# Side-chain swaps in a minibinder against a trigger factor domain

The target is a trigger factor C-terminal domain-containing protein from Mesangiospermae.

Target sequence: MDDSLAGKLLPGCTTMDEVRERILERCKEVEKTAIEQATDNAILDQLAKMIEVDVPRALFQEQGQQLYGAKLLQLQAERKLDKDQLASLSSQRSVQAYLEDERENITRIIKQMLAVGEIFKSENLQYSTEQLIKEVENSVAEFKQYNQDYDEDNIKQKVQDVLEAAKVLEWLKENCTVEYIRQ

Starting binder: SDVVRVRLPGADEPEVAPVAGSGSVRRSLEAAEAALDIIDNFSDDESMEDMAARLSAAIQRFLTSR

The two are predicted to dock like this:
């Protein structure tokens, strides 16, 4: 194996063994991230099944509208919607169709949010104010990048919800059993 | 595809979730190992510059992808 190639393949490497180690390390990072996301999803789905409450109609409509709006913004950022399509999909008829088509999914997400919020409060969990500021700045920058209207107070609330959920998931993972099943 | 199985304290049954992109991750790992095996078995008679060009582009794409 010719170590003189290492720097050409990956700047900063001096031996081919370093190139191999860097590739393997990246593979492990990608796999770890995917497993952690699946673990988070499984935890959230289990939490939603443990909640036996009726979701108020107003909360359902508010959260469903926010989910639909976020979906439209994502499609716009991916350049899969033009102005005419966005206007058509923003109609009350389109919103209501989404709420009915996604009723079960929206209800599940609301139950997850309620469970996360209760655990965050009852376990006296905290997140970093510094991280909140940083993530709000990152989110605002993203809206500006895609020339999308935004409300910074709304962004702050969304970021707080995300950080809150992250702390709850971190705490729950310390107390759950997890099995990765390779197929 | 690969899955995780999770059980919270107090849950009656475990919950199962798919590992998103697990097939793509496995294929990427296999491609990376295959590329390194080619490098490890490179002989002096082969064009080193041609080999390096093909592998450098593929390796850099792999290191920057999900």
């Amino acid at each position: 194996m010719d170590d003189s190639l290492a720097g050409k393949l990956l700047p900063g490497c001096t031996t081919m063994d370093e190139v191999r180690e860097r590739i393997l390390e990246r593979c492990k990072e990608v796999e770890k991230t995917a497993i952690e996301q699946a673990t988070d999803n499984a935890i959230l789905d289990q939490l939603a099944k443990m909640i036996e409450v009726d979701v108020p109609r107003a909360l359902f409509q508010e959260q469903g509208q926010q989910l639909y709006g976020a979906k439209l913004l994502q499609l716009q950022a991916e350049r899969k919607l033009d102005k005419d399509q966005l206007a058509s999909l923003s109609s009350q008829r389109s919103v209501q169709a989404y709420l009915e088509d996604e009723r079960e999914n929206i209800t599940r997400i609301i139950k997850q949010m309620l469970a996360v919020g209760e655990i965050f409060k009852s376990e006296n969990l905290q997140y970093s104010t510094e991280q909140l500021i940083k993530e709000v700045e990152n989110s605002v920058a993203e809206f500006k990048q895609y020339n999308q209207d935004y409300d910074e107070d709304n962004i702050k609330q969304k970021v707080q919800d995300v950080l809150e959920a992250a702390k709850v998931l971190e705490w729950l993972k310390e107390n759950c059993t997890v099995e990765y099943i390779r197929q | 595809s690969d899955v995780v199985r999770v059980r919270l304290p107090g849950a009656d049954e475990p919950e199962v979730a798919p590992v998103a992109g697990s097939g793509s991750v496995r294929r990427s790992l296999e491609a990376a190992e295959a590329a390194l095996d080619i490098i490890d078995n490179f002989s002096d008679d082969e064009s080193m510059e041609d080999m390096a060009a093909r592998l450098s582009a593929a390796i850099q794409r792999f290191l920057t992808s999900r």

All structures and outcomes here come from computer prediction, and none has been confirmed by experiment.

## Ser1Met + Val4Leu

The binder's Ser1 hydrogen-bonds through its backbone to target Gln183, while Val4, in the first strand, rests against target Ala38 and Tyr180. Together, these swaps are predicted to impair binding. The candidate has no reliably modelled position on the target, so its contacts cannot be read. Leucine may fit less well than the compact, strand-favoring valine.

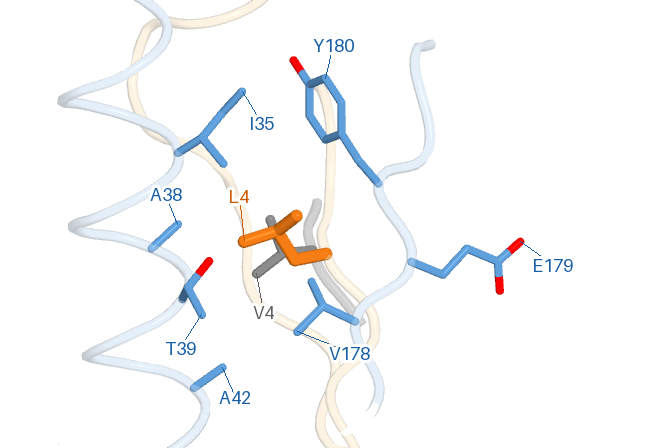
Val4Leu near target Ala38 and Tyr180, with the old side chain gray, the new one orange and target residues blue. In every panel, a dashed line is a polar contact in that particular model; the text counts only contacts that most of the models share.

## Ala11Arg + Glu15Val + Arg26Ile + Ser56Met

Binder Ala11 touches target Gln46, and Glu15, in the second strand, forms a salt bridge with target Lys49. Binder Arg26 lies near the target's like-charged Arg182, and Ser56 hydrogen-bonds to the backbone of target Lys8. The computed verdict is strongly detrimental. The placement is too uncertain to interpret, although valine cannot keep the salt bridge.

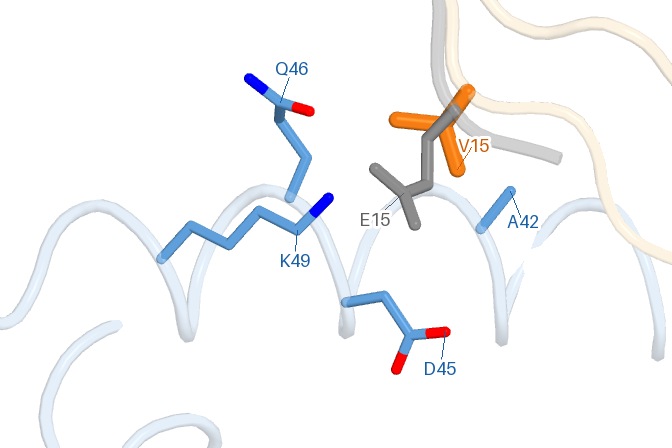
Glu15Val beside target Ala42, Asp45, Gln46 and Lys49.

## Asp2Glu + Arg5Val + Glu15Asp + Leu29Ala

Binder Asp2 hydrogen-bonds to target Tyr180, and Leu29 touches target Cys27. Arg5 and Glu15 form salt bridges with target Glu179 and Lys49, respectively. Built from the running best, still the starting design, this candidate is predicted to be the weaker binder. Again no dependable complex emerges. Removing arginine's charge and shortening side chains could each contribute.

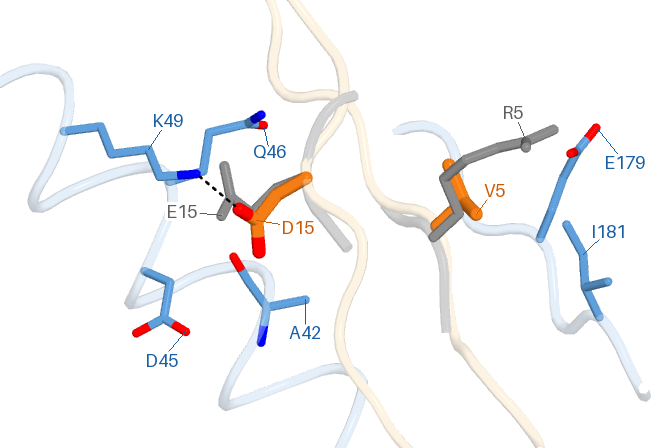
Glu15Asp and Arg5Val with target Lys49, Glu179 and Ile181.

## Val25Tyr + Phe62Leu

Val25, in the binder's first helix, contacts target Val30 and Glu31. Phe62, in the second, contacts target Ile23. The pair improves predicted binding and enters the running best.

Tyr25 additionally reaches target Ala34, and Leu62 adds target Arg26. The ring plausibly covers more of the target helix, while the flexible leucine settles along arginine's hydrocarbon stem. Either swap could supply the gain.

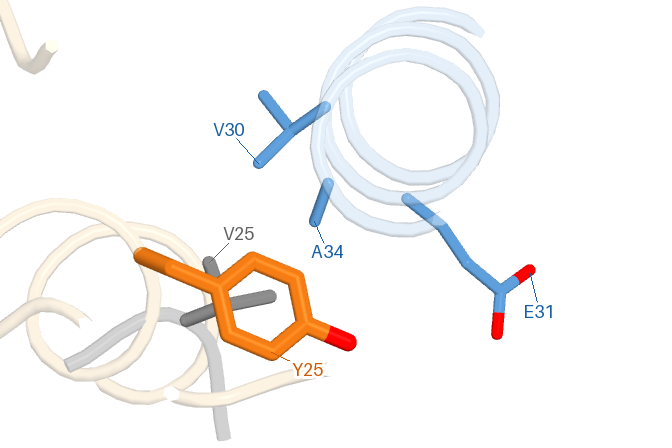
Val25Tyr against target Val30, Glu31 and Ala34, with the old binder laid onto the new pose.

## Arg7Ile + Pro9Glu + Tyr25Lys

Binder Arg7 pairs backbone to backbone with target Thr177, Pro9 touches target Asn175 and Cys176, and Tyr25 covers target Val30, Glu31 and Ala34. The prediction finds these swaps highly detrimental and yields no trustworthy arrangement. Losing both proline's rigidity and tyrosine's broad face is a possible cause.

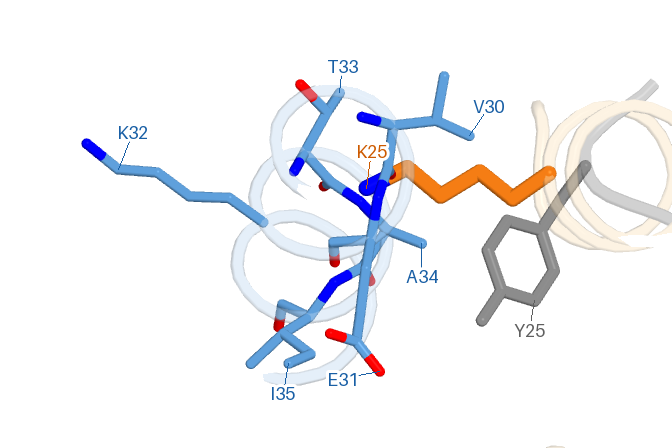
Tyr25Lys near target Val30, Glu31 and Ala34, with the variant laid onto the earlier design's pose.

## Val3Gly + Leu8Gln

Binder Val3 meets target Ile181 through both backbone and side chain. Leu8, in the loop after the strand, nestles among target Ile43, Gln46, Leu47 and Leu172. This candidate is expected to bind more weakly than the running best.

Gly3 keeps only the backbone pairing. Gln8 touches Ile43 and hydrogen-bonds to Gln46 but leaves both target leucines. A polar bond probably repays little of the lost nonpolar contact.

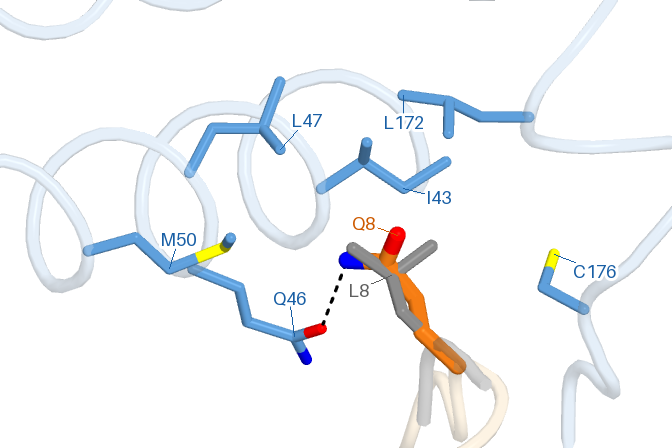
Leu8Gln among target Ile43, Gln46, Leu47 and Leu172.

## Gly21Ala + Ser24Glu + Ala32Gly + Ser65Ala

Binder Gly21 and Ser24 make no lasting target contact. Ala32 grazes target Ile23 and Cys27, and Ser65 bonds through its backbone to target Arg26. These swaps are predicted to improve binding, and all are carried forward.

Their own contacts are unchanged, but binder Leu29 now reaches target Cys27 and Val30, and Ala35 reaches target Ile23. Glycine may let the first helix sit closer, though its effect is not isolated.

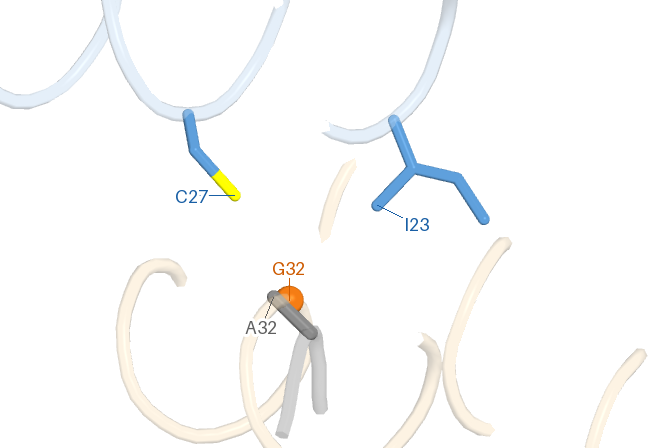
Ala32Gly opposite target Ile23 and Cys27.

## Ser22Asn + Ser28Ala + Phe42Tyr

Binder Ser22 has no regular partner, Ser28 brushes target Val30, and Phe42, in the loop between the helices, lies against target Met1. The computed verdict is beneficial, so this candidate becomes the running best.

The swapped positions keep the same contacts, while binder Leu63 gains a backbone hydrogen bond to target Arg26. Alanine may steady the first helix, but the contacts do not clearly explain the gain.

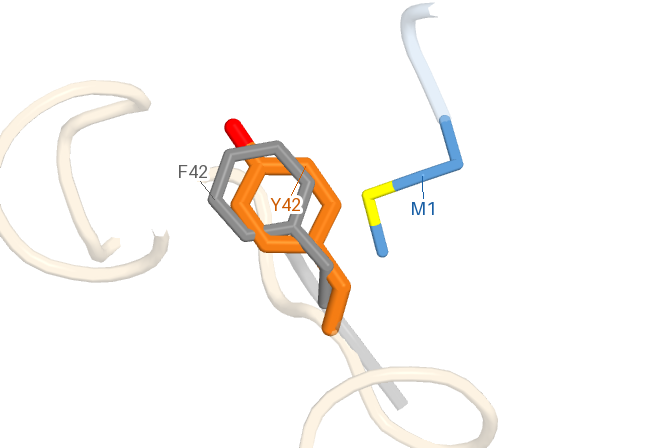
Phe42Tyr beside target Met1.

## Val3Leu + Pro14Val + Glu15Asp

Binder Val3 contacts target Ile181, and Pro14 skims target Gln46. Glu15 stretches along target Ala42, Asp45 and Gln46 to Lys49. Against the running best, this is the weaker predicted binder.

Leu3 keeps its backbone pairing but turns to target Gln183, and Val14 loses touch. Asp15 retains the salt bridge while leaving Ala42 and Asp45. Binder Leu8 also loses target Leu47 and Leu172, suggesting that the loop has shifted.

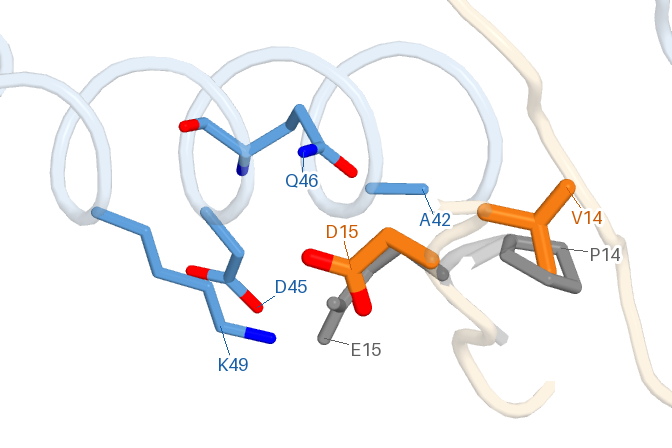
Glu15Asp and Pro14Val near target Ala42, Asp45, Gln46 and Lys49.

## Met48Leu + Met51Phe

In the binder's second helix, Met48 touches target Leu5 and Met51 touches target Met1. The swaps have essentially no effect on predicted binding and are not retained. Leu48 keeps its partner, and Phe51 adds target Leu5 and Met16. This patch seems to tolerate different nonpolar shapes without rewarding extra contact.

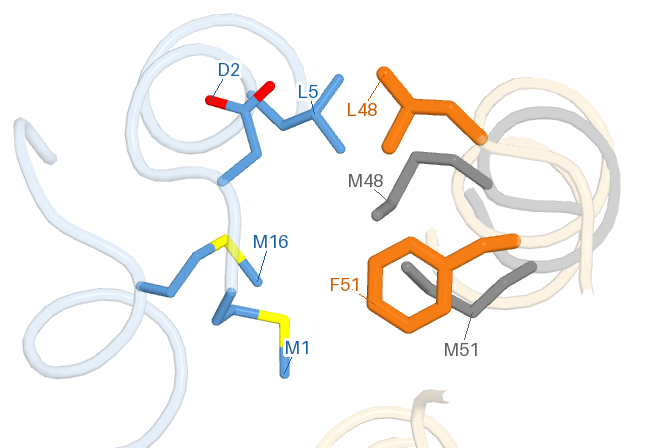
Met51Phe and Met48Leu near target Met1, Leu5 and Met16.

## Pro18Val + Tyr25Val + Gly32Ile + Ala57Ser

Binder Tyr25 now spans target Val30, Thr33, Ala34 and Gln37. Pro18 lightly touches target Ala38, Gly32 grazes target Ile23 and Cys27, and Ala57 has no steady partner. The modelled effect is severely detrimental.

Val25 reaches only Val30, and Ile32 gains nothing. Binder Leu29 loses target Val30 and Glu31, and Ala35 loses target Ile23. Less coverage at 25 and more bulk at 32 may together unseat the helix.

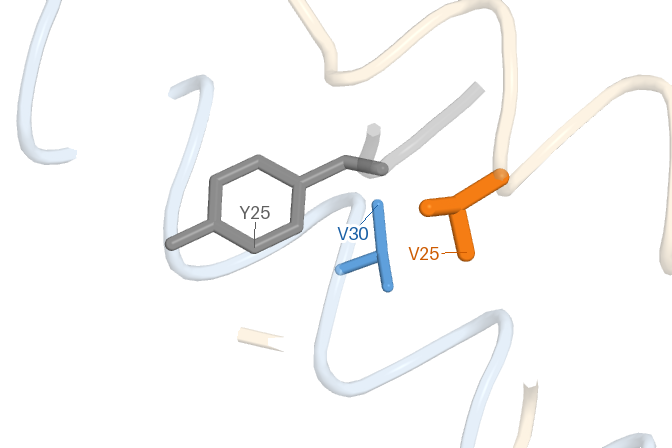
Tyr25Val beside target Val30, with the old binder laid onto the new pose.

## Arg5Glu + Ala11Asp

Binder Arg5 holds target Glu179 by backbone pairing and a salt bridge, and Ala11 touches target Gln46. The candidate is expected to bind less well than the running best.

Glu5 preserves the pairing but sets negative charge against negative charge, a likely penalty. Asp11 hydrogen-bonds to Gln46, yet binder Leu8 loses its own bond there and its contacts with target Ile43 and Leu47.

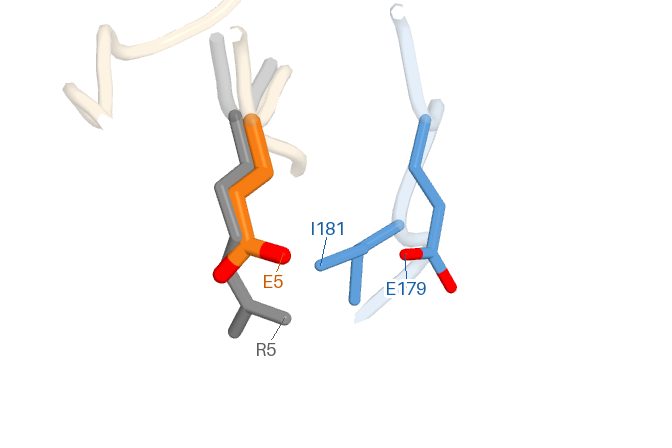
Arg5Glu beside target Glu179 and Ile181.

## Arg7Lys + Gly32Ala + Ile39Leu + Leu62Phe

Binder Arg7 pairs with target Thr177, Gly32 lies near target Ile23 and Cys27, and Ile39 touches target Met16. Leu62 contacts target Ile23, Arg26 and Cys27. This set greatly impairs predicted binding.

Lys7 and Ala32 preserve their contacts, while Leu39 moves to target Arg20. Phe62 loses Ile23 and a backbone bond to Arg26, and binder Ala35 also leaves Ile23. Added bulk at 32 and 62 may disturb how both helices sit.

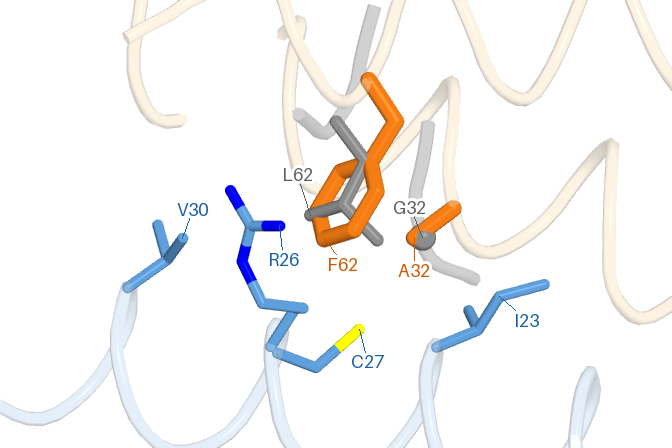
Leu62Phe and Gly32Ala around target Ile23, Arg26 and Cys27.

## Asp2Glu + Leu8Asn

Binder Asp2 hydrogen-bonds to target Tyr180 and Gln183, and Leu8 occupies the patch formed by target Ile43, Gln46, Leu47 and Leu172. The computed verdict is detrimental.

Glu2 trades its hydrogen bonds for a salt bridge with target Arg182. Asn8 adds hydrogen bonds but, like glutamine earlier, abandons both target leucines. This again suggests that the patch prefers hydrocarbon.

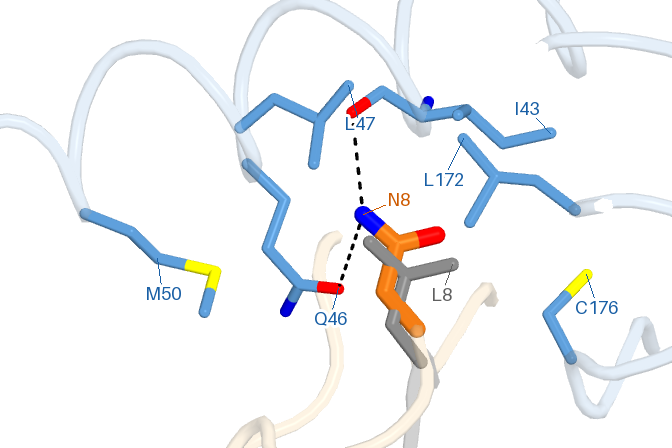
Leu8Asn among target Ile43, Gln46, Leu47 and Leu172.

## Leu8Ile + Glu13Phe + Ile59Tyr + Leu62Asp

Binder Leu8 sits in the same patch, and Glu13 bonds through its backbone to target Gln46. Ile59 contacts target Leu9, Leu10 and Ile23, while Leu62 contacts target Ile23, Arg26 and Cys27. This candidate is predicted to be far weaker than the running best.

Ile8 exchanges target Leu172 for Met50, and Phe13 keeps the backbone bond. Tyr59 retains only Leu10, Asp62 scarcely reaches Arg26, and binder Leu63 and Ala65 lose their bonds to that arginine. The damage probably centers on the second helix.

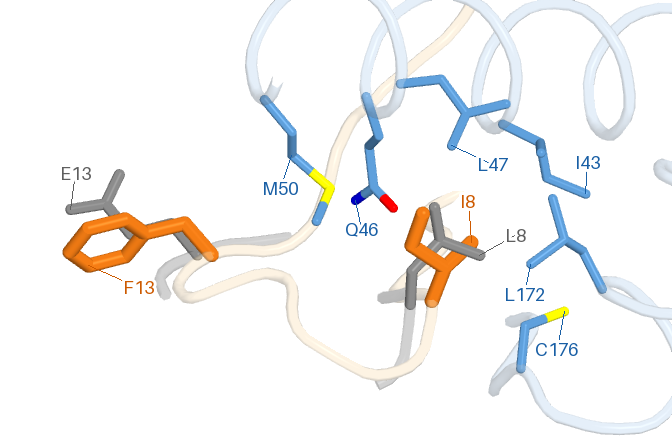
Leu8Ile and Glu13Phe near target Ile43, Gln46, Leu47 and Met50.

## What the predictions favor

The best design overall is the candidate that introduced Ser22Asn + Ser28Ala + Phe42Tyr. It also carries Val25Tyr + Phe62Leu and Gly21Ala + Ser24Glu + Ala32Gly + Ser65Ala. Its interface is modelled with confidence, and its predicted binding is far better than that of the start.

Final binder: SDVVRVRLPGADEPEVAPVAANGEYRRALEAGEAALDIIDNYSDDESMEDMAARLSAAIQRLLTAR

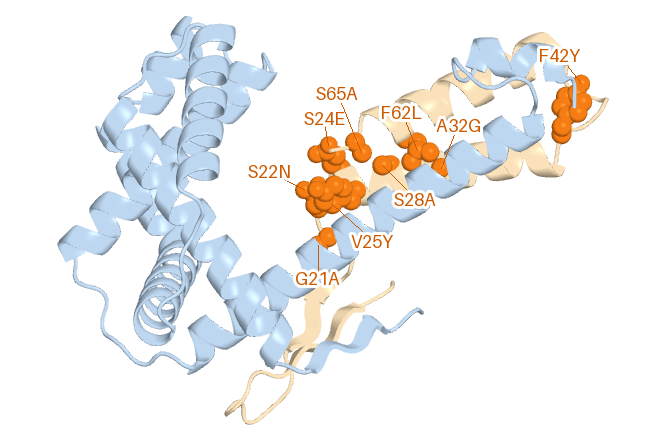
The final complex, with the target pale blue, the binder pale orange and side chains that differ from the start as orange spheres.

Because the swaps come in groups, individual preferences remain inferences. The predictions favor a binder strand paired with target Thr177, Glu179 and Ile181, with valines at binder positions 3 and 4 and a positive Arg5 facing Glu179. Beyond it, they favor nonpolar Leu8 against target Ile43, Leu47 and Leu172, and the long, acidic Glu15 reaching target Lys49.

On the binder's helices, they favor a broad aromatic at 25, glycine at 32, and aliphatic Ile59 and Leu62 around target Ile23, with the backbone at the binder's end bonding to target Arg26. Binder positions 48 and 51 tolerate other nonpolar residues. The changes to avoid are negative charge at 5, polar side chains at 8, valine or lysine at 25, bulk at 32, rings at 59 or 62, and aspartate at 62.